The target is a WGR domain-containing protein from Gammaproteobacteria: MLSTWTKIEPTRNCYRFYAISLADDLFNAYVVSCAWGRIGAKKFRRKVVVFNSLEEAMTKIKYEESLRLKHQYQPA

The starting binder is a nanobody, numbered sequentially along its chain: QVQLVESGGGLVQPGGSLRLSCAASGSIDDIIYMGWYRQAPGEQRESVASMLDNGITRYADSVKGRFTISRDNAKNTVALQMNSLKPEDTAVYYCHALYQRLFPLVHYWGQGTQVTVSS

Computed backbone of the complex, before any changes:
């Protein structure tokens, strides 16, 4: 699962992406990775959180998506 | 494409030790998660140990206190130290990694290395 977001405001020199990913691990936990940075840059920042349930993982994902909408990102 | 290559398997007597290594062809800094699972013939696979990129580790109850997972950044490897080995530890051991270079997250698996614990 992958959810990607961009915010592009050239007059403010804003070229940002935010990506949310979900994967399983070997112990049936749910790994949520949030990655963000400047579009086109070689490096970006990342934060990983692990949940024991899909419901908790999806709640985290929905929350992060809602923040992207609130901060005027668009789905990419 | 990332390749994972396991090494360090072999035949050992009960109570002995082995150290498995998993070499990754990609940057170890791109690994979100790395772990080991094992499978004996006719049995379901069993997760053994894992390590997240922040250093948090998990172990199966059957190996706690005996096995230790670690990273060696100088060699771009993840290792599994196996002490106090028992016949029930006999299996093919596989390395697994979850990578994030770009999108999406990508799973990689190794070819496996045989561990045999027998008198």
């Amino acid at each position: 699962m992958l959810s990607t977001w961009t915010k592009i405001e050239p007059t403010r020199n804003c070229y940002r992406f935010y990506a949310i990913s979900l994967a399983d691990d070997l112990f049936n936990a749910y790994v949520v990775s949030c990655a963000w940075g400047r579009i086109g840059a070689k490096k970006f920042r990342r934060k990983v959180v692990v949940f024991n349930s899909l419901e908790e993982a999806m709640t985290k994902i929905k929350y992060e998506e809602s923040l992207r909408l609130k901060h005027q990102y668009q789905p990419a | 494409q990332v390749q994972l290559v396991e090494s360090g398997g072999g035949l050992v007597q009960p109570g002995g030790s082995l150290r498995l290594s998993c070499a990754a062809s990609g940057s170890i800094d791109d690994i979100i998660y790395m772990g080991w699972y094992r499978q004996a013939p006719g049995e379901q696979r069993e997760s053994v140990a894992s390590m997240l990129d922040n250093g948090i580790t998990r172990y199966a109850d059957s190996v706690k206190g005996r096995f230790t997972i670690s990273r060696d950044n100088a060699k771009n490897t993840v290792a599994l130290q196996m002490n106090s080995l028992k016949p029930e530890d006999t299996a093919v051991y596989y390395c697994h990694a979850l990578y994030q270079r770009l999108f999406p997250l990508v799973h990689y698996w190794g070819q496996g290395t045989q561990v045999t614990v027998s008198s």

Each effect reflects how a structure prediction rates the interface, so structures and outcomes alike are computed, not measured.

The first variant makes the substitution Q100→V in the binder's CDR3 loop, where the glutamine hydrogen-bonds to the target's S33. The computed interface is likely worse than that of the starting design, which remains the reference, the best design so far. The variant has no reliably predicted binding position. Valine's side chain cannot form hydrogen bonds, so losing the link to the target's S33 is a plausible cause.

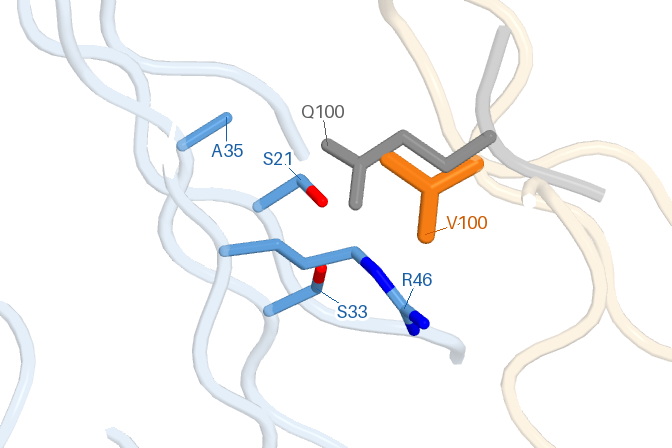
Q100→V near target S21, S33, A35 and R46, with the old side chain in gray, the new one in orange and target residues in blue. Each close-up shows one of several predicted models, with close polar atoms joined by dashes; the description keeps to bonds found in a majority of the models.

Further along CDR3, P104→S replaces a proline that only grazes the target's L2. Against the reference, it wins on predicted binding and is carried forward. The serine makes no lasting contact, but the binder's Q100 now rests against target F44 and R46. Removing proline's backbone constraint may let the loop settle more closely.

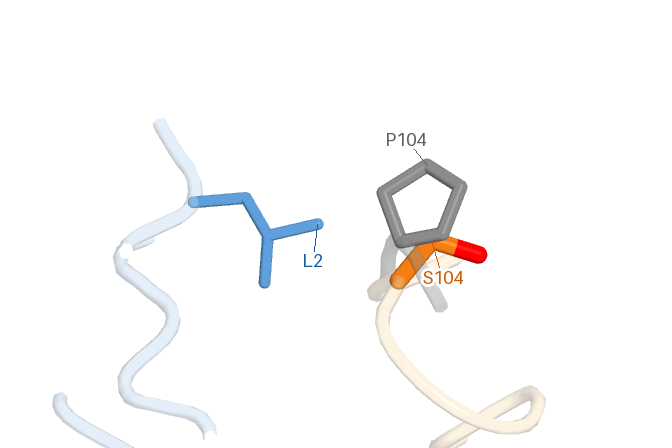
P104→S beside target L2.

R58→K in CDR2 comes paired with Q100→P. The arginine lies against target F27 and hydrogen-bonds to N52, while the glutamine touches target S33, F44 and R46. This variant loses heavily to the reference on predicted affinity, and its placement is uncertain. Proline removes both a polar side chain and a backbone NH, and lysine has less reach than arginine, so either could contribute.

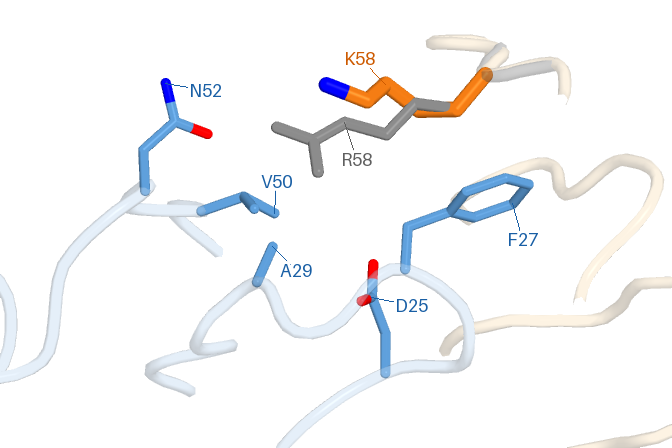
R58→K, overlaid on the earlier design's pose, with target D25, F27, V50 and N52.

The next variant combines I32→T and Y33→F in CDR1 with R58→F and L105→D. On the target, the isoleucine touches R46 and V48, the tyrosine D25 and the L26 backbone, the arginine F27 and N52, and the CDR3 leucine S21 through A23. Together, the substitutions are predicted to make the nanobody bind much worse. No dependable complex emerges, and with all three loops altered, no single change can be blamed.

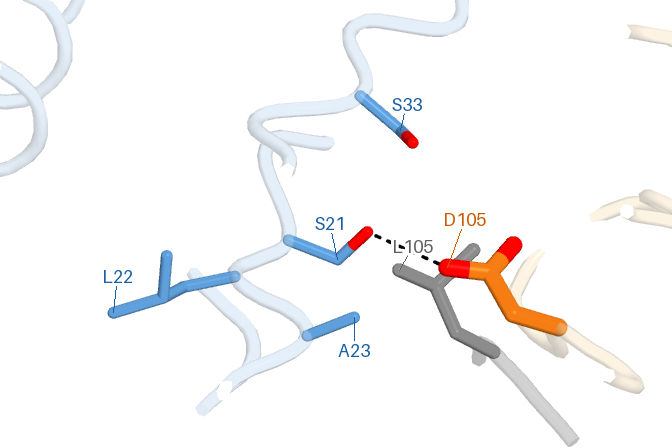
L105→D near target S21, L22, A23 and S33.

D29→G and D30→L in CDR1 arrive with Y33→F and L105→A. The binder's D29 has no stable partner here, and its D30 brushes target F44 and R46. The tyrosine meets target D25 and L26, and the leucine covers target S21 through A23. The set is expected to be detrimental to binding, and the model cannot place it with confidence. Lost leucine packing or a reshaped CDR1 could be responsible.

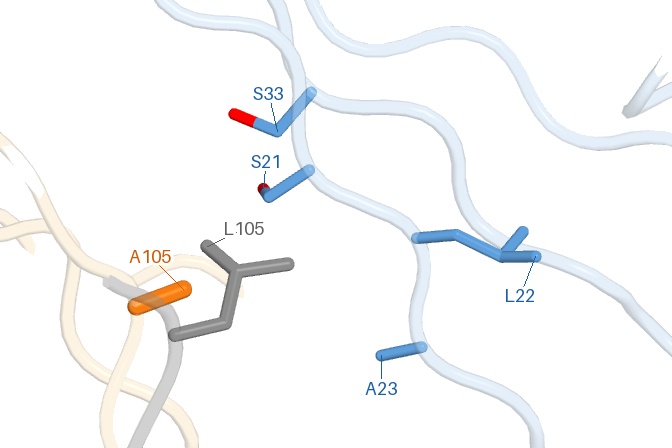
L105→A near target S21, L22, A23 and S33.

In CDR2, L52→V shortens a side chain that touches target V50, and D53→Q replaces an aspartate that forms a salt bridge with target R46. The computed interface is far better than that of the reference, and both substitutions are kept.

The valine now contacts target V48 and V50, and the glutamine lies along target R46 and V48. In CDR1, I32 trades target V48 for S33, and the binder's Y33 gains a hydrogen bond to the target's D24 backbone. A closer fit against this valine-rich strand seems to outweigh the salt bridge, though the credit belongs to the pair.

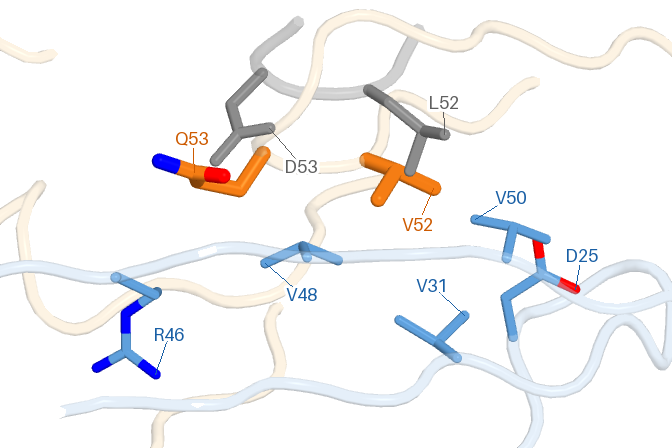
L52→V and D53→Q with target V31, R46, V48 and V50.

D30→G is next, together with L98→F, Q100→R and F103→R in CDR3. The aspartate skims target F44 and R46, the leucine skims target A23, and the phenylalanine rests on target T4. The glutamine by now hydrogen-bonds to target S21, S33 and R46. Against the new reference, the variant loses badly on predicted binding, with no trustworthy arrangement to inspect. An arginine at position 100 may break that network and repel the target's R46, but its effect is not isolated.

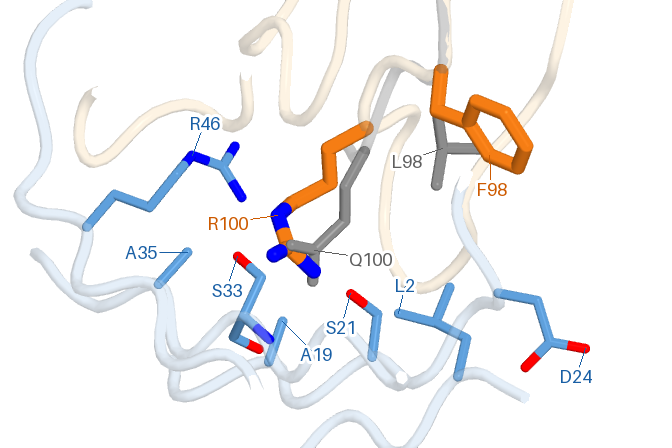
Q100→R and L98→F, overlaid on the earlier design's pose, with target S21, D24, S33 and R46.

Y33→K and V52→Y change two neighboring patches: the tyrosine sits against target D24 and D25, and the valine against target V48 and V50. The variant loses on modelled affinity by a wide margin. The lysine forms a salt bridge with target D25, and the new tyrosine hydrogen-bonds to the same aspartate while still touching V50. However, contacts disappear between binder S47 and target L26, and between binder Q53 and target R46. The new polar links apparently do not repay the disturbed packing.

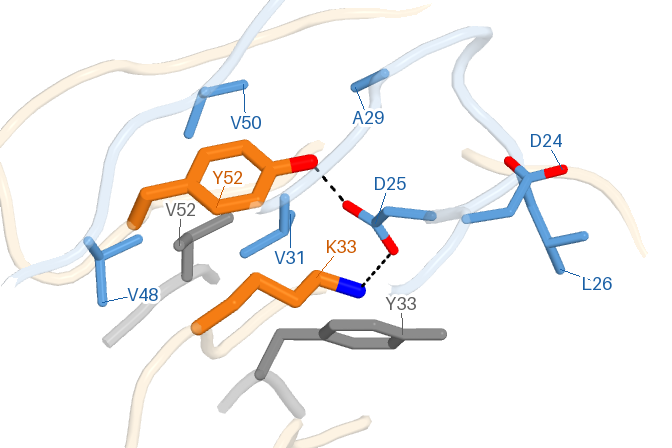
V52→Y and Y33→K among target D24, D25, L26, V48 and V50.

Another variant joins Y33→H to three CDR3 substitutions, Q100→W, L102→I and F103→L. The tyrosine contacts target D24 and D25, and the glutamine bonds to target S21, S33 and R46. The leucine and phenylalanine both touch target T4, with the leucine also reaching F17. These changes make the nanobody bind far worse in the prediction, leaving its position unresolved. Tryptophan may be too bulky for the glutamine's site, although the other three could also matter.

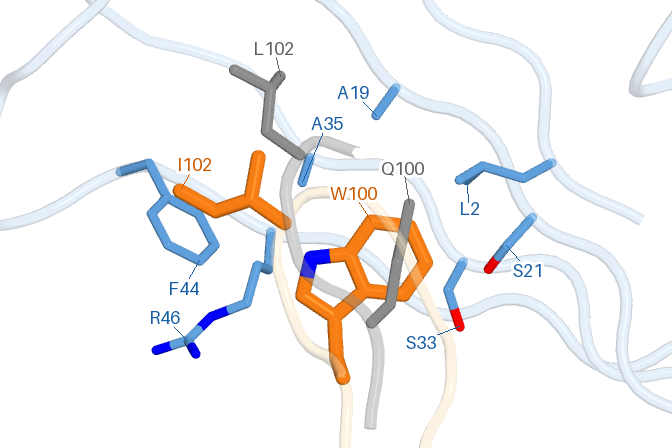
Q100→W and L102→I near target L2, S21, S33, F44 and R46.

Y33→F now appears alone, removing the hydroxyl from a tyrosine that lies against target D24 and D25 and hydrogen-bonds to the D24 backbone. Relative to the reference, it is predicted to be beneficial for binding, and it is adopted. Phenylalanine keeps the packing without the hydrogen bond. The ring seems to be the useful part, and the hydroxyl may cost more to take out of water than its bond returns.

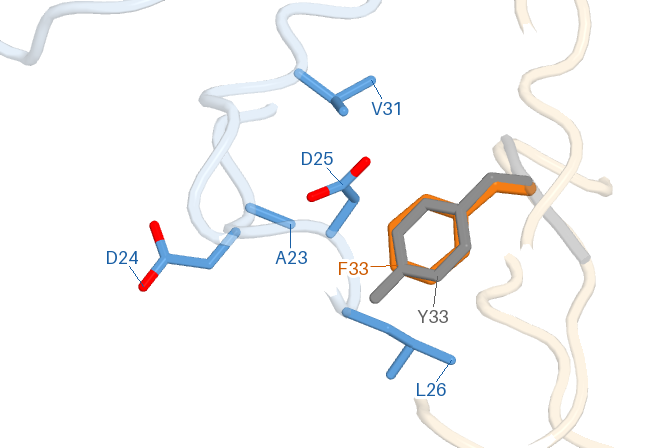
Y33→F beside target A23, D24, D25, L26 and V31.

Next door, I32→V trims one carbon from a side chain that touches target S33 and R46. The computed interface is far worse than that of the reference, and the binder cannot be docked convincingly. In this sequence, the extra carbon may help seat CDR1, but there are no reliable contacts to explain so large a drop.

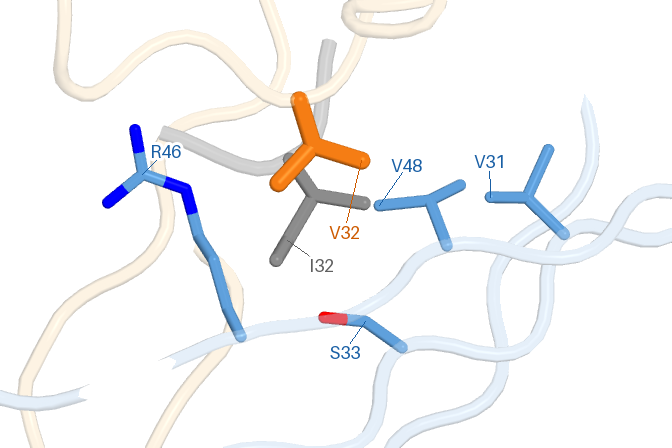
I32→V with target V31, S33, R46 and V48.

The same I32→V, at the contact with target S33 and R46, is then paired with L98→Y, where the leucine only just reaches target A23. Against the reference, the pair loses heavily on predicted binding. The valine touches target S33 and V48, and the tyrosine settles on target A23. Meanwhile, binder Q100 loses its packing against target L2 and R46, and binder L102 loses its backbone hydrogen bond to target T4. That loosening of CDR3 may account for the result.

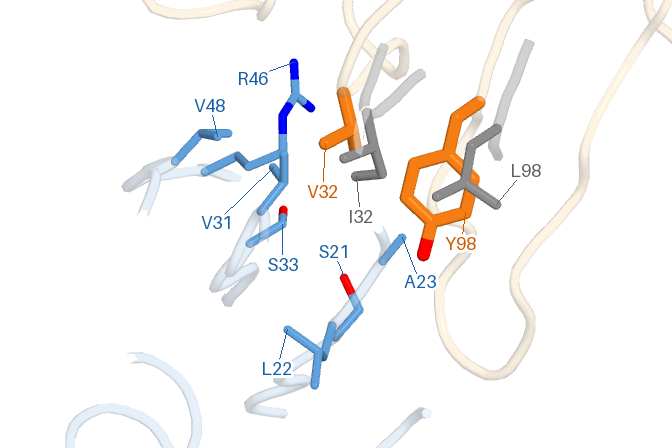
I32→V and L98→Y near target S21, A23, S33, R46 and V48.

G35→W, R58→W, Q100→H and L102→Y put aromatic rings into all three loops. The glycine grazes target L26, the arginine rests on target F27, the glutamine bonds to target A19, S33 and R46, and the leucine meets target T4 and F17. The variant falls far behind the reference on expected affinity and yields no credible bound structure. Crowding and lost hydrogen bonds are both reasonable suspects.

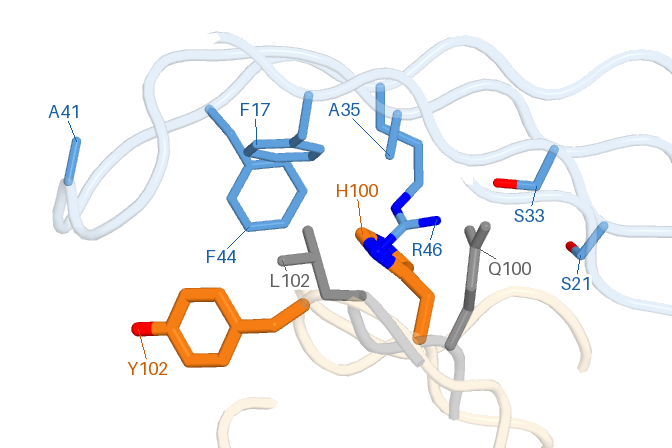
Q100→H and L102→Y, overlaid on the earlier design's pose, with target F17, S21, S33, F44 and R46.

Q100→T exchanges one polar side chain for another. The glutamine fits against target L2, S21 and R46, and hydrogen-bonds to the target's S33, R46 and A19 backbone. The substitution is predicted to make the nanobody bind much worse, and its new contacts cannot be assigned. Polarity alone seems insufficient: threonine, short and branched like valine, probably cannot span these partners.

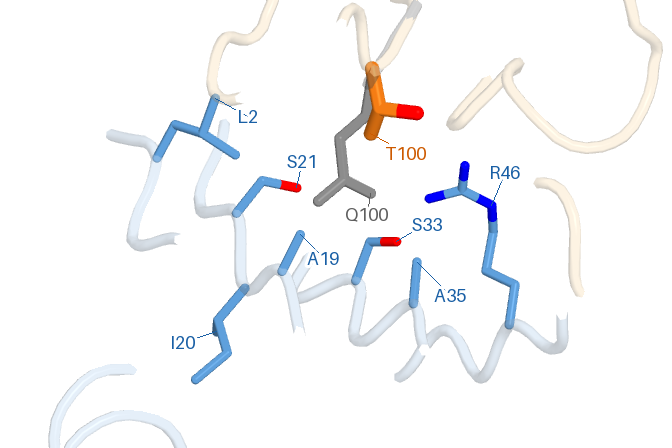
Q100→T, overlaid on the earlier design's pose, with target L2, A19, S21, S33 and R46.

L98→Y and H107→K alter opposite ends of CDR3. The leucine brushes target A23, and the histidine has no consistent partner. Relative to the reference, the pair is expected to be strongly detrimental to binding. The tyrosine lies against target A23, while the lysine finds nothing to hold. Binder Q100 swaps its bond to the target's A19 backbone for one to S21 and loses packing on R46, which again suggests a displaced loop.

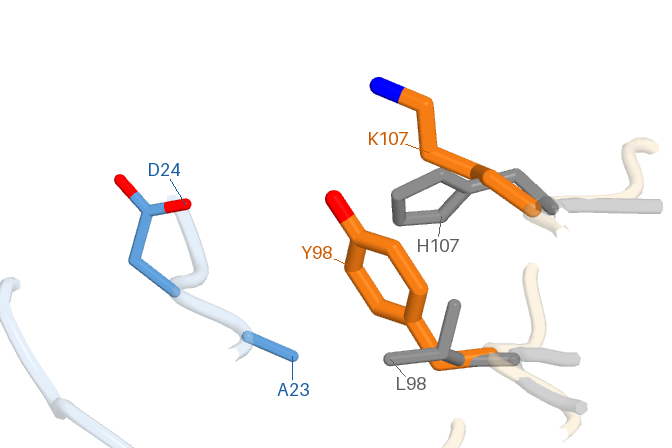
L98→Y and H107→K beside target A23 and D24.

The following variant combines I32→V, L98→Y, L105→D and H107→K. In the reference, the isoleucine touches target S33 and R46, binder L98 grazes target A23, binder L105 rests on target S21, and the histidine is unengaged. The computed interface is likely better than that of the reference, so all four are carried forward.

The tyrosine now hydrogen-bonds to target S21 as well as covering A23, and the lysine bonds to the target's D24 backbone. The valine meets target S33 and V48, the aspartate only skims target M1 and L2, and binder Q100 keeps its network. Every one of these substitutions has appeared in a losing variant. Perhaps removing the leucine at 105 frees the target's S21 for the tyrosine, but no variant isolates that step.

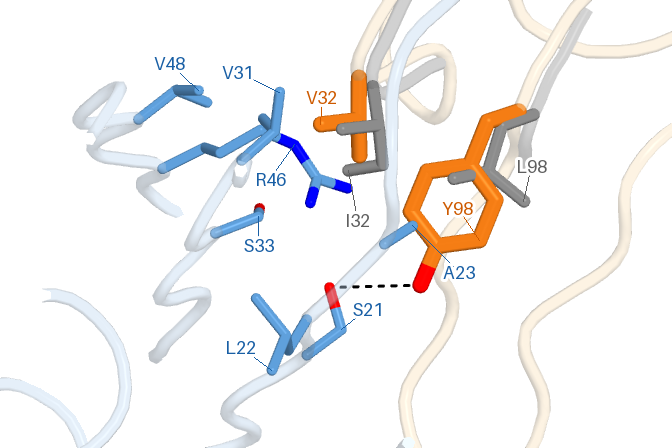
I32→V and L98→Y with target S21, A23, V31, S33 and V48.

In CDR2, S50→T adds a methyl group to a serine that contacts target L26 and F27. It roughly ties on predicted binding, and the reference stays unchanged. The threonine touches only F27 of that pair, which suggests that the site tolerates either small side chain.

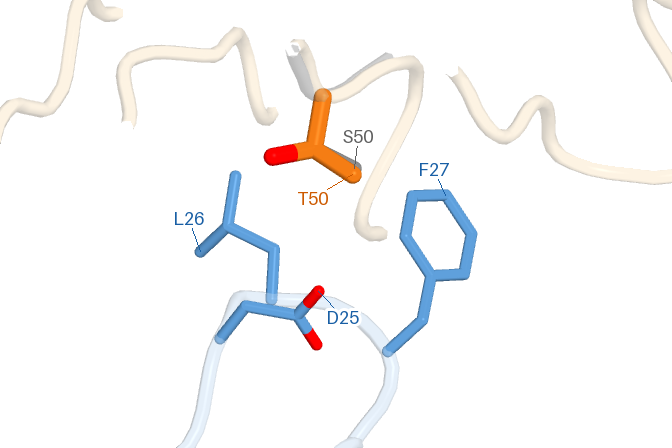
S50→T near target D25, L26 and F27.

In CDR3, R101→K replaces an arginine that lightly brushes target L2 and A19. The variant is about level with the reference on modelled affinity and is not adopted. The lysine makes the same glancing contacts, and binder L102 gains some packing on target T4. Keeping the charge at such a peripheral position probably changes little.

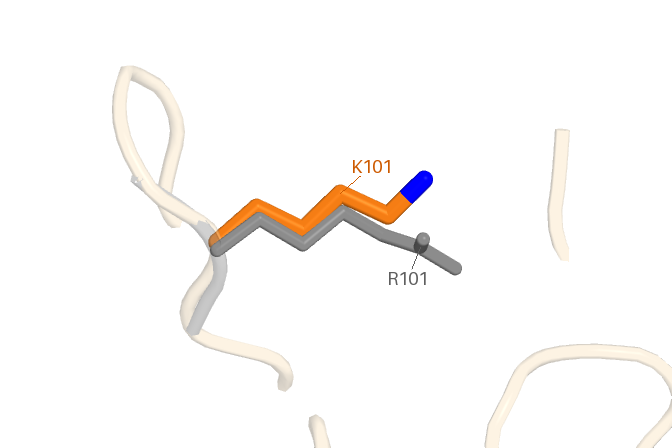
R101→K, with no target residue close enough to be drawn.

The best design overall carries I32→V, Y33→F, L52→V, D53→Q, L98→Y, P104→S, L105→D and H107→K. Its interface is modelled with confidence, and it is predicted to bind far better than the starting nanobody.

Its sequence is: QVQLVESGGGLVQPGGSLRLSCAASGSIDDIVFMGWYRQAPGEQRESVASMVQNGITRYADSVKGRFTISRDNAKNTVALQMNSLKPEDTAVYYCHAYYQRLFSDVKYWGQGTQVTVSS

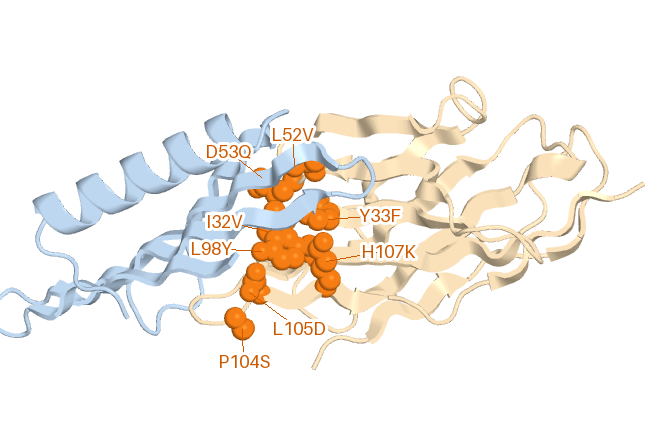
The whole final complex, with the target in pale blue, the binder in pale orange and side chains that differ from the start as orange spheres.

For this target, the predictions most consistently favor a glutamine at binder position 100, long and polar enough to link the target's A19 backbone, S33 and R46. Every variant that replaces it fares worse, including the single changes to valine and threonine. Nearby, binder L102 and F103 hold the patch around target T4, and serine is preferred to proline at 104.

Elsewhere, the predictions favor close packing. A phenylalanine at binder position 33 covers target A23 through L26 and V31. A compact valine at 52 and a neutral glutamine at 53 together suit the target strand bearing R46, V48 and V50. The target's hydrophobic L26 and F27 are cradled by binder Y37, S47, S50, R58 and H96. Binder Y98 and K107 add hydrogen bonds, but are favored only in the combination with V32 and D105.

Conservative swaps at binder positions 50 and 101 appear tolerated. The predictions argue against disturbing Q100, against pairing lysine at 33 with a bulky tyrosine at 52, and against introducing V32, Y98 or K107 without the rest of their group.